Target, bacterial [ribosomal protein bS18]-alanine N-acetyltransferase: MHESDIPEVLEIERMSFTTPWSEAVFYNEIYRPFSITRVAFAGEKLVGYICANQIIDEGHILNLAVHPDYRRRSIASTLVEGILKELKDCECRVLYLEVRISNHAARKLYEGFGFKVVGIRKCYYVSPIEDAVIMMLEM

Starting design, a 65-residue minibinder: EPDYDEFPKLSEETKATYKLQQALNRRYKALLADKSADPAEIEATKNELFRVFRELQRRSLGIPV

The predicted pose of the binder on its target:
């Protein structure tokens, strides 16, 4: 992900989340130490992105979104596969993420990669208030 | 490694924390390469790396510290 991608990324972010990341958060994440940010294209159109990071042997997926009109084309799976490859190449041992407990589509996607539920964070999300499921993949 | 002083859109607090995390990572790698390094110092540096990293995630995502 480059700074020039942020306008198209923000368009998808605002369509995808009730509490979207700001331009400043994406800018900070691009330059954050040990960040791994990737985008997906359908032709010349930016249609998805993933933000992850790794510290020592622990990774986190922070954000994943696909343009609503481009869902069900395995774009999310392709973005996750790419991150898993990069984390493996950097000797990542364990990968964590949070997801809304009601987000069954995302949970099914991550379960397909071998992620398992390892905990719950009560009232983690807002708008609406909702528990997060913590998922972990041993690599 | 980026020179964070060249990125005016980053706040001074963010720049300082990013520089700290880079410095801790360099120290950690140096300790791992040093055959005479104290294992307690290696573990303490590792723990500080994780602490700073998690603090950055909380600030970036707007999660309370």
């Amino acid at each position: 992900m480059h700074e020039s991608d942020i306008p198209e990324v923000l368009e998808i972010e605002r369509m995808s989340f009730t509490t979207p990341w700001s331009e400043a958060v994406f800018y900070n994440e691009i330059y954050r130490p040990f960040s791994i940010t990737r985008v997906a294209f359908a032709g010349e159109k930016l249609v998805g992105y993933i933000c992850a990071n790794q510290i020592i042997d622990e990774g986190h997926i922070l954000n994943l979104a696909v343009h609503p009109d481009y869902r069900r084309r395995s774009i999310a799976s392709t973005l996750v596969e790419g991150i898993l490859k990069e984390l493996k190449d950097c000797e990542c041992r364990v990968l964590y993420l949070e997801v809304r407990i009601s987000n069954h589509a995302a949970r099914k996607l991550y379960e397909g990669f071998g992620f398992k539920v390892v905990g719950i964070r009560k009232c983690y999300y807002v708008s609406p208030i909702e528990d997060a499921v913590i998922m972990m993949l041993e690599m | 490694e980026p020179d964070y002083d060249e990125f005016p859109k980053l706040s001074e607090e963010t720049k300082a924390t990013y520089k700290l995390q880079q410095a801790l990572n360099r120290r950690y790698k140096a300790l791992l390469a040093d055959k005479s390094a104290d294992p307690a110092e290696i573990e303490a540096t590792k723990n500080e790396l994780f602490r700073v990293f998690r603090e950055l995630q909380r600030r970036s995502l707007g999660i309370p510290v």

All structures and outcomes below were predicted by computation, and none was measured.

## Mutant 1: S60R

Under S60R, predicted affinity for the target held steady. Ser60, in the binder's second helix, had only grazed target Val25 and Glu29. Arg60 formed a salt bridge with target Glu98 and both hydrogen-bonded to and lay against Tyr124. The binder sat in a different pose, however, so these contacts were not simple additions to the old interface. The starting design remained the incumbent, the best design so far.

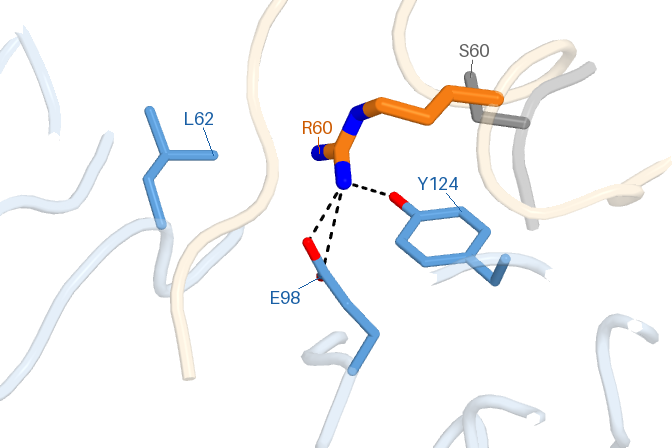
S60R near target Leu62, Glu98 and Tyr124 (blue), with the old binder laid onto the new pose, the old side chain in gray and the new one in orange. Each close-up shows one of several predicted models, with close polar atoms joined by dashes; some don't hold up in repeat predictions, and the text doesn't count them.

## Mutant 2: K9R

K9R made predicted binding no different. Lysine and arginine at this binder loop position both rested on target Tyr27, and arginine added a salt bridge to Glu23. Elsewhere, binder Arg54 lost its salt bridge to target Glu58, which may have offset the gain. The mutation was not kept.

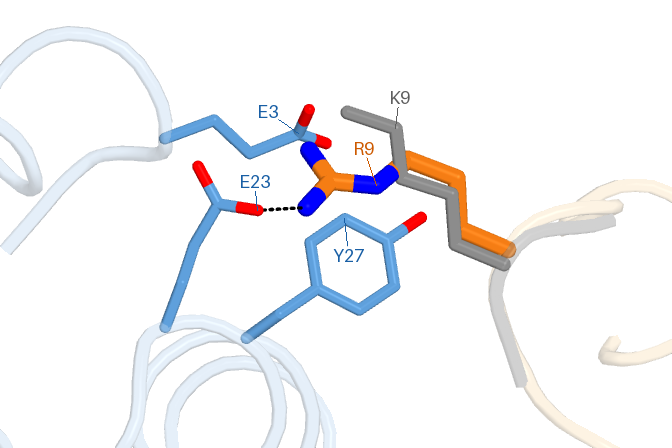
K9R with target Glu3, Glu23 and Tyr27.

## Mutant 3: Y18L

Against the target, the Y18L form was predicted to perform worse than the incumbent. Tyr18, in the binder's first helix, had hydrogen-bonded to the backbone of target Asn28 while lying against Tyr31, Arg32 and Pro33. The mutant could not be placed reliably and was dropped. Leucine lacks both the hydroxyl and the broad ring, suggesting that hydrophobicity alone was insufficient here.

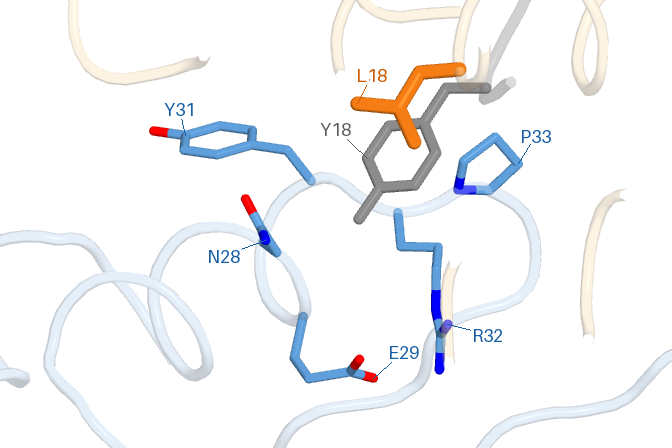
Y18L with target Asn28, Glu29, Tyr31, Arg32 and Pro33.

## Mutant 4: Y18N and F53E

With Y18N and F53E together, modelled affinity went down. Phe53, in the binder's second helix, had contacted target Asn53, Gln54 and Ile55 and made a backbone hydrogen bond to Arg32. Replacing this ring and that of binder Tyr18 with polar groups probably removed packing from both helices. No dependable pose emerged, the two effects could not be separated, and neither mutation was kept.

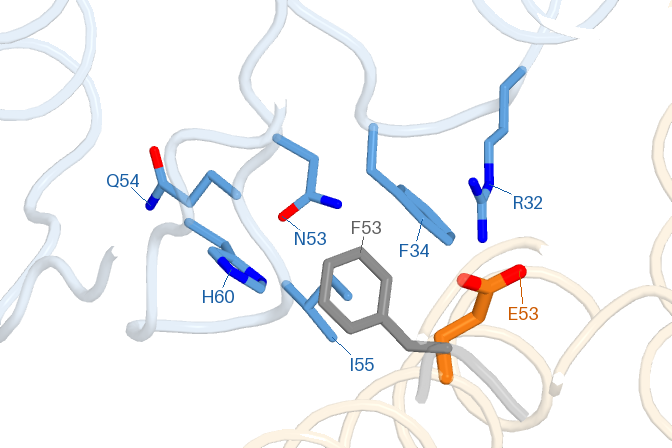
F53E with target Arg32, Phe34, Asn53, Gln54, Ile55 and His60.

## Mutant 5: Y28W and F50Y

Y28W and F50Y left computed binding about the same. Binder Tyr50 preserved the phenylalanine's packing against target Ile55, Ile56 and Glu58 and added a hydrogen bond to Asp57. In the first helix, binder Tyr28 had touched target Ile56, whereas Trp28 found no consistent partner. The gain and loss may have cancelled, and the incumbent stood.

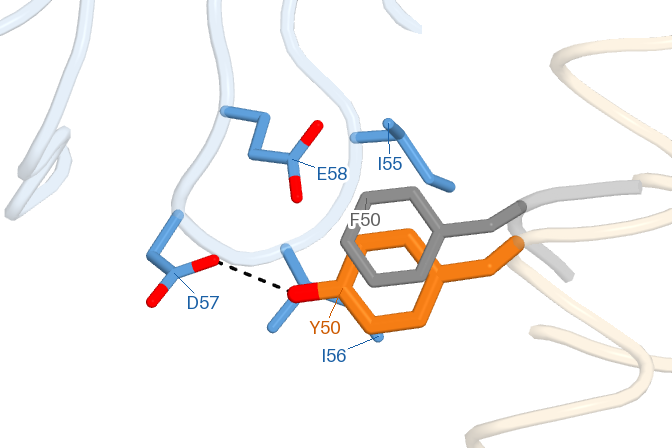
F50Y with target Ile55, Ile56, Asp57 and Glu58.

## Mutant 6: Q57M

The Q57M form fared worse than the incumbent in the prediction. Gln57, in the binder's second helix, had lain against target Arg32 and Leu62. With methionine, the binder's placement became uncertain, leaving no new contacts to explain the decline. Glutamine was retained.

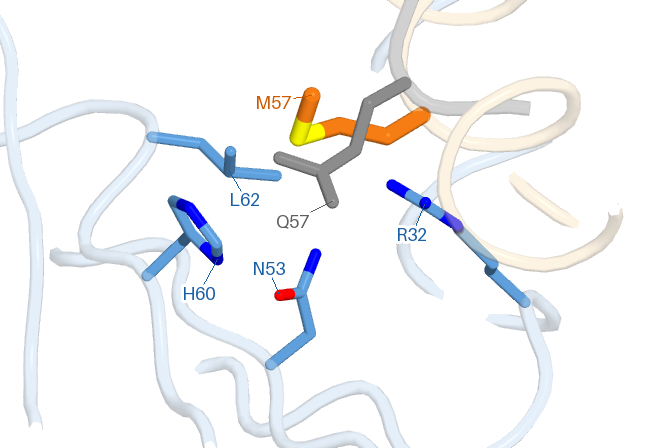
Q57M laid onto the earlier design's pose, with target Arg32, Asn53, His60 and Leu62.

## Mutant 7: Q21I

Under Q21I, predicted affinity rose sharply. Ile21, in the binder's first helix, met the same target residues as glutamine had, Pro33 and Phe34. Both present nonpolar rings, so a branched hydrocarbon probably suited them better than an amide, which is costly to withdraw from water. Target Arg32 also gained packing from binder Phe53 and a hydrogen bond from binder Ser60. This mutant became the incumbent.

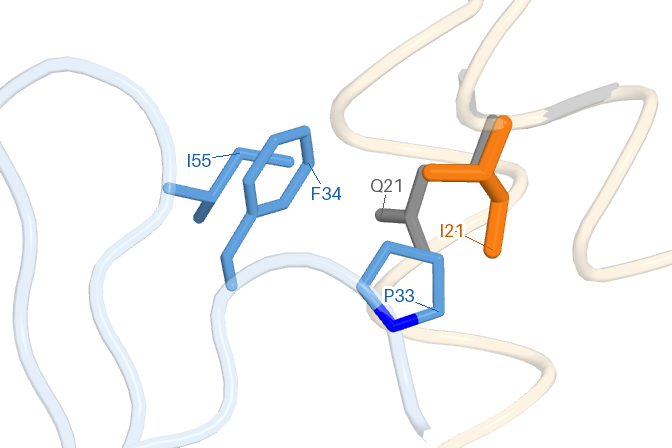
Q21I with target Pro33, Phe34 and Ile55.

## Mutant 8: L56Y and S60Y

Adding L56Y and S60Y made no clear difference to modelled binding. In the binder's second helix, Leu56 had rested on target Arg32 and Ser60 had hydrogen-bonded to it. Tyr56 only brushed target Asn28, while Tyr60 met target Val25 and hydrogen-bonded to Glu29. Binder Phe53 and Gln57 picked up hydrogen bonds to target Arg32, suggesting that contacts were merely redistributed. Neither tyrosine was carried forward.

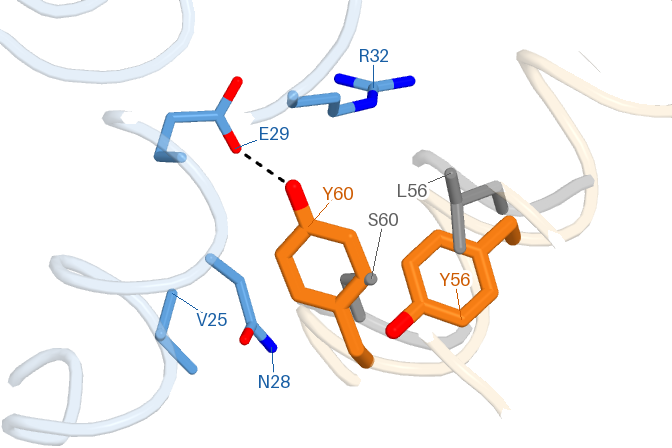
S60Y and L56Y with target Val25, Asn28, Glu29 and Arg32.

## Mutant 9: Y18D and F50L

The form carrying Y18D and F50L was predicted to perform far worse than the incumbent. It had no reliable pose and was discarded. Aspartate put a short, charged group where binder Tyr18 had covered target Tyr31, Arg32 and Pro33, and leucine removed the binder ring that had lain on target Ile55, Ile56 and Glu58. The decline agreed with the earlier Tyr18 replacements, but the share due to F50L was unknown.

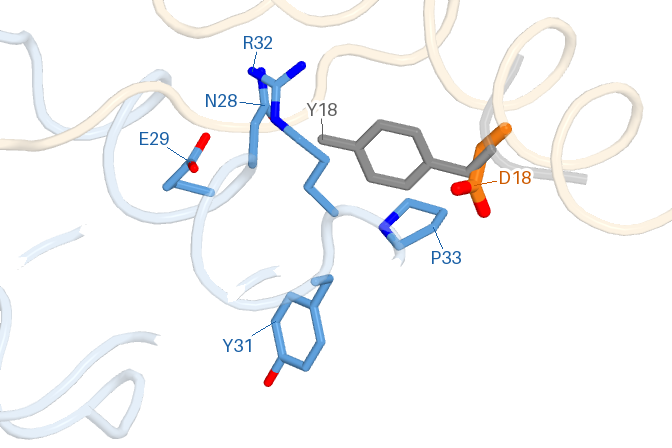
Y18D laid onto the earlier design's pose, with target Asn28, Glu29, Tyr31, Arg32 and Pro33.

## Mutant 10: F53R and L61F

Under F53R and L61F, computed affinity fell. Binder Phe53 had contacted target Arg32, Phe34, Asn53 and Ile55. Arg53 kept only Ile55 of these and engaged target Glu58 through a salt bridge and a hydrogen bond to its backbone. Binder Phe61 stayed on target Trp21 but exchanged Leu62 for Val25.

Meanwhile, binder Arg54 lost its own bridge to target Glu58, and binder Gln57 lost hold of target Asn53 and Leu62. The new charge pair seemingly displaced an existing one, although neither mutation was tested alone. Both were dropped.

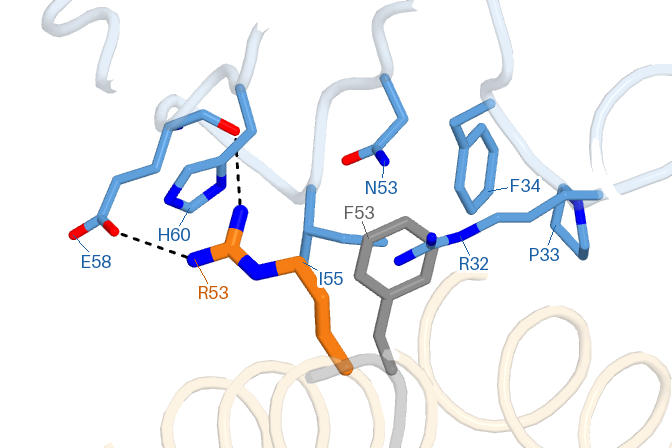
F53R with target Arg32, Phe34, Asn53, Ile55, Glu58 and nearby residues.

## Mutant 11: V65N

V65N left predicted binding essentially unchanged. Neither valine nor asparagine at the binder's C-terminus held a stable contact with the target. Target Arg32 gained packing from binder Gln57 but lost its hydrogen bond with binder Ser60. The incumbent stayed in place.

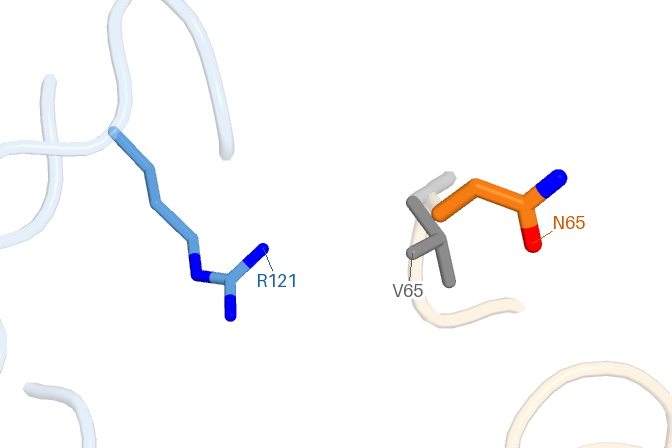
V65N with target Arg121.

## Mutant 12: L56E

Against the target, the L56E form was predicted to outperform the incumbent. Binder Leu56 had simply leaned on target Arg32, whereas Glu56 formed a salt bridge with it. Binder Ser60 also gained a hydrogen bond to target Asn28. A carboxylate probably complemented the arginine's positive charge as leucine could not. L56E joined Q21I in the incumbent.

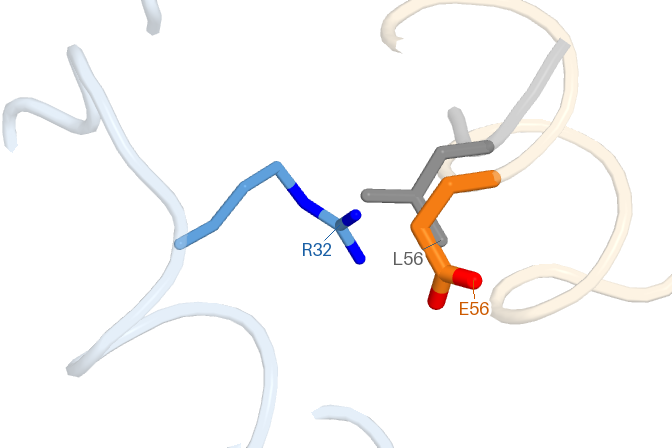
L56E with target Arg32.

## Mutant 13: R54Y and V65N

With R54Y and V65N, modelled affinity went up. Binder Arg54 had formed a salt bridge with target Glu58 and hydrogen bonds to Asn53 and His60. Tyr54 kept the packing against target His60, added Ile55 and hydrogen-bonded to Glu58.

The binder's tail also rearranged. Unlike the unengaged valine, Asn65 hydrogen-bonded to target Glu13 and Asn63 and lay against Phe17 and Trp21. Binder Ile63 moved from target Tyr124 to Thr19, while binder Pro64 took up Tyr124 and made a backbone hydrogen bond to Thr19.

V65N had been neutral in an earlier background and R54Y was never tried alone, so the gain could not be assigned to either. Both entered the incumbent.

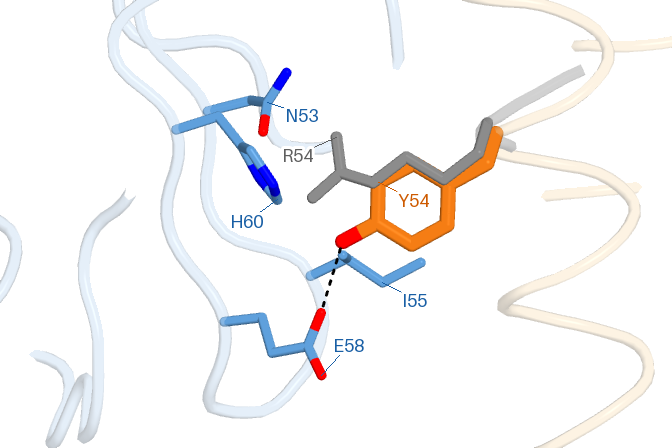
R54Y with target Asn53, Ile55, Glu58 and His60.

## Mutant 14: Q22F

Q22F made computed binding neither stronger nor weaker. Gln22, in the binder's first helix, had touched target Pro33, and Phe22 reached Phe34 as well. The extra contact may have added little because binder Ile21 already covered this patch. The mutation was not adopted.

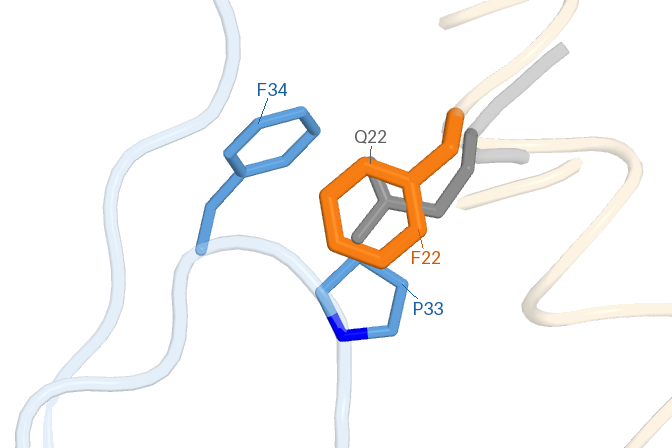
Q22F with target Pro33 and Phe34.

## Mutant 15: T14S and F53T

The form with T14S and F53T performed worse than the incumbent in the model. Binder residue 14 only skimmed target Asn28 as either threonine or serine. Binder Thr53 kept target Phe34 and Ile55 but lost the ring's contacts with Arg32 and Asn53. Among other shifts, binder Leu49 moved from target Ile55 to Phe34, and binder Tyr18 lost its hydrogen bond to target Asn28. Removal of the ring was a plausible cause, though it was not isolated, and both mutations were set aside.

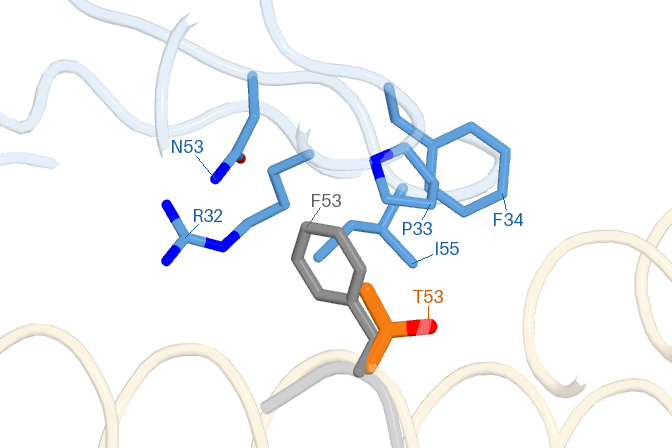
F53T with target Arg32, Pro33, Phe34, Asn53 and Ile55.

## Mutant 16: Q57M

Under Q57M, predicted affinity this time held steady. Binder Gln57 had hydrogen-bonded to target Asn53 and rested on Leu62. Met57 gave up the hydrogen bond but packed against both target Arg32 and Leu62. The mutations acquired since mutant 6 may have secured the pose enough to tolerate this exchange. The incumbent kept glutamine.

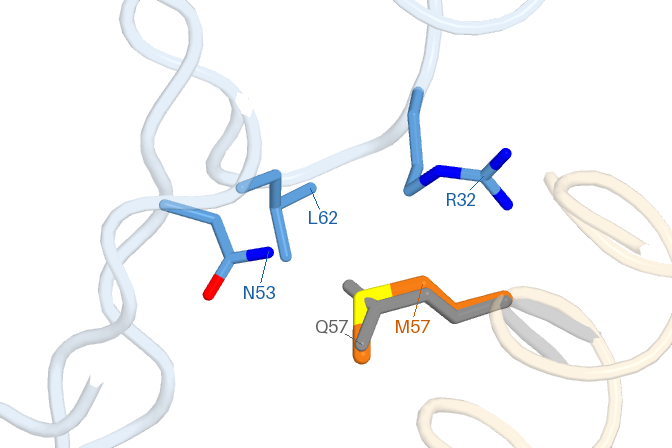
Q57M with target Arg32, Asn53 and Leu62.

## Mutant 17: K9H

K9H made no appreciable difference to predicted binding. Binder His9 lay against target Tyr27, as lysine and arginine had, suggesting that this loop contact tolerated varied side chains. The mutation was not kept.

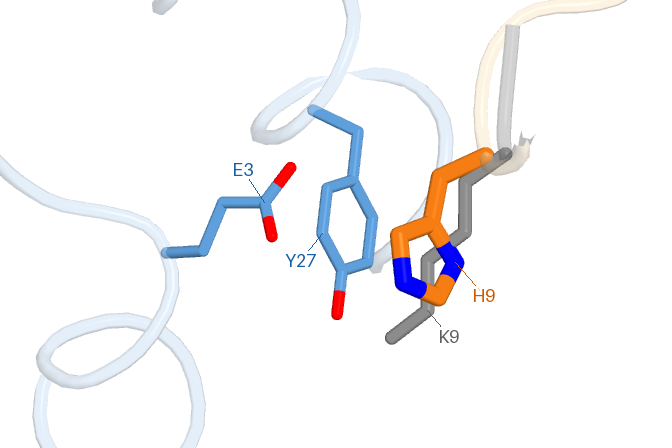
K9H with target Glu3 and Tyr27.

## Final design and target preferences

The best design carried Q21I, R54Y, L56E and V65N. It had a confidently modelled interface and was predicted to bind far better than the starting design.

Final sequence: EPDYDEFPKLSEETKATYKLIQALNRRYKALLADKSADPAEIEATKNELFRVFYEEQRRSLGIPN

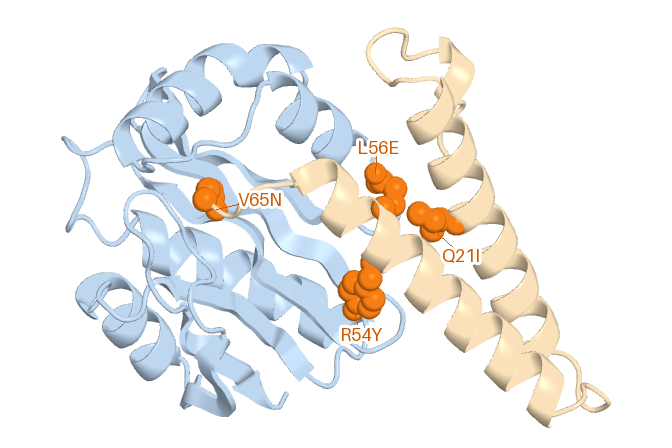
The final complex, with the target in pale blue, the binder in pale orange and the side chains of Q21I, R54Y, L56E and V65N as orange spheres.

The predictions favored a binder that covered the target from Tyr31 to Phe34 with matching chemistry. This meant a nonpolar isoleucine at binder position 21 against target Pro33 and Phe34, a glutamate at 56 opposite target Arg32, and a tyrosine at 18 that supplied both ring packing and a hydrogen bond to the target backbone.

Around target Ile55, the favored design presented aromatic rings at binder positions 50, 53 and 54, while a polar Asn65 tied its tail to target Glu13 and Asn63. Support for these choices came from paired mutations and was therefore less direct.

The predictions disfavored every mutant that replaced binder Tyr18 or Phe53 with a nonaromatic residue, and glutamine was a safer choice than methionine at 57. New contacts from binder positions 9, 22 and 60 brought no evident benefit when those residues were enlarged. Nor did mutants with a new salt bridge improve when an existing bridge was lost or the pose changed.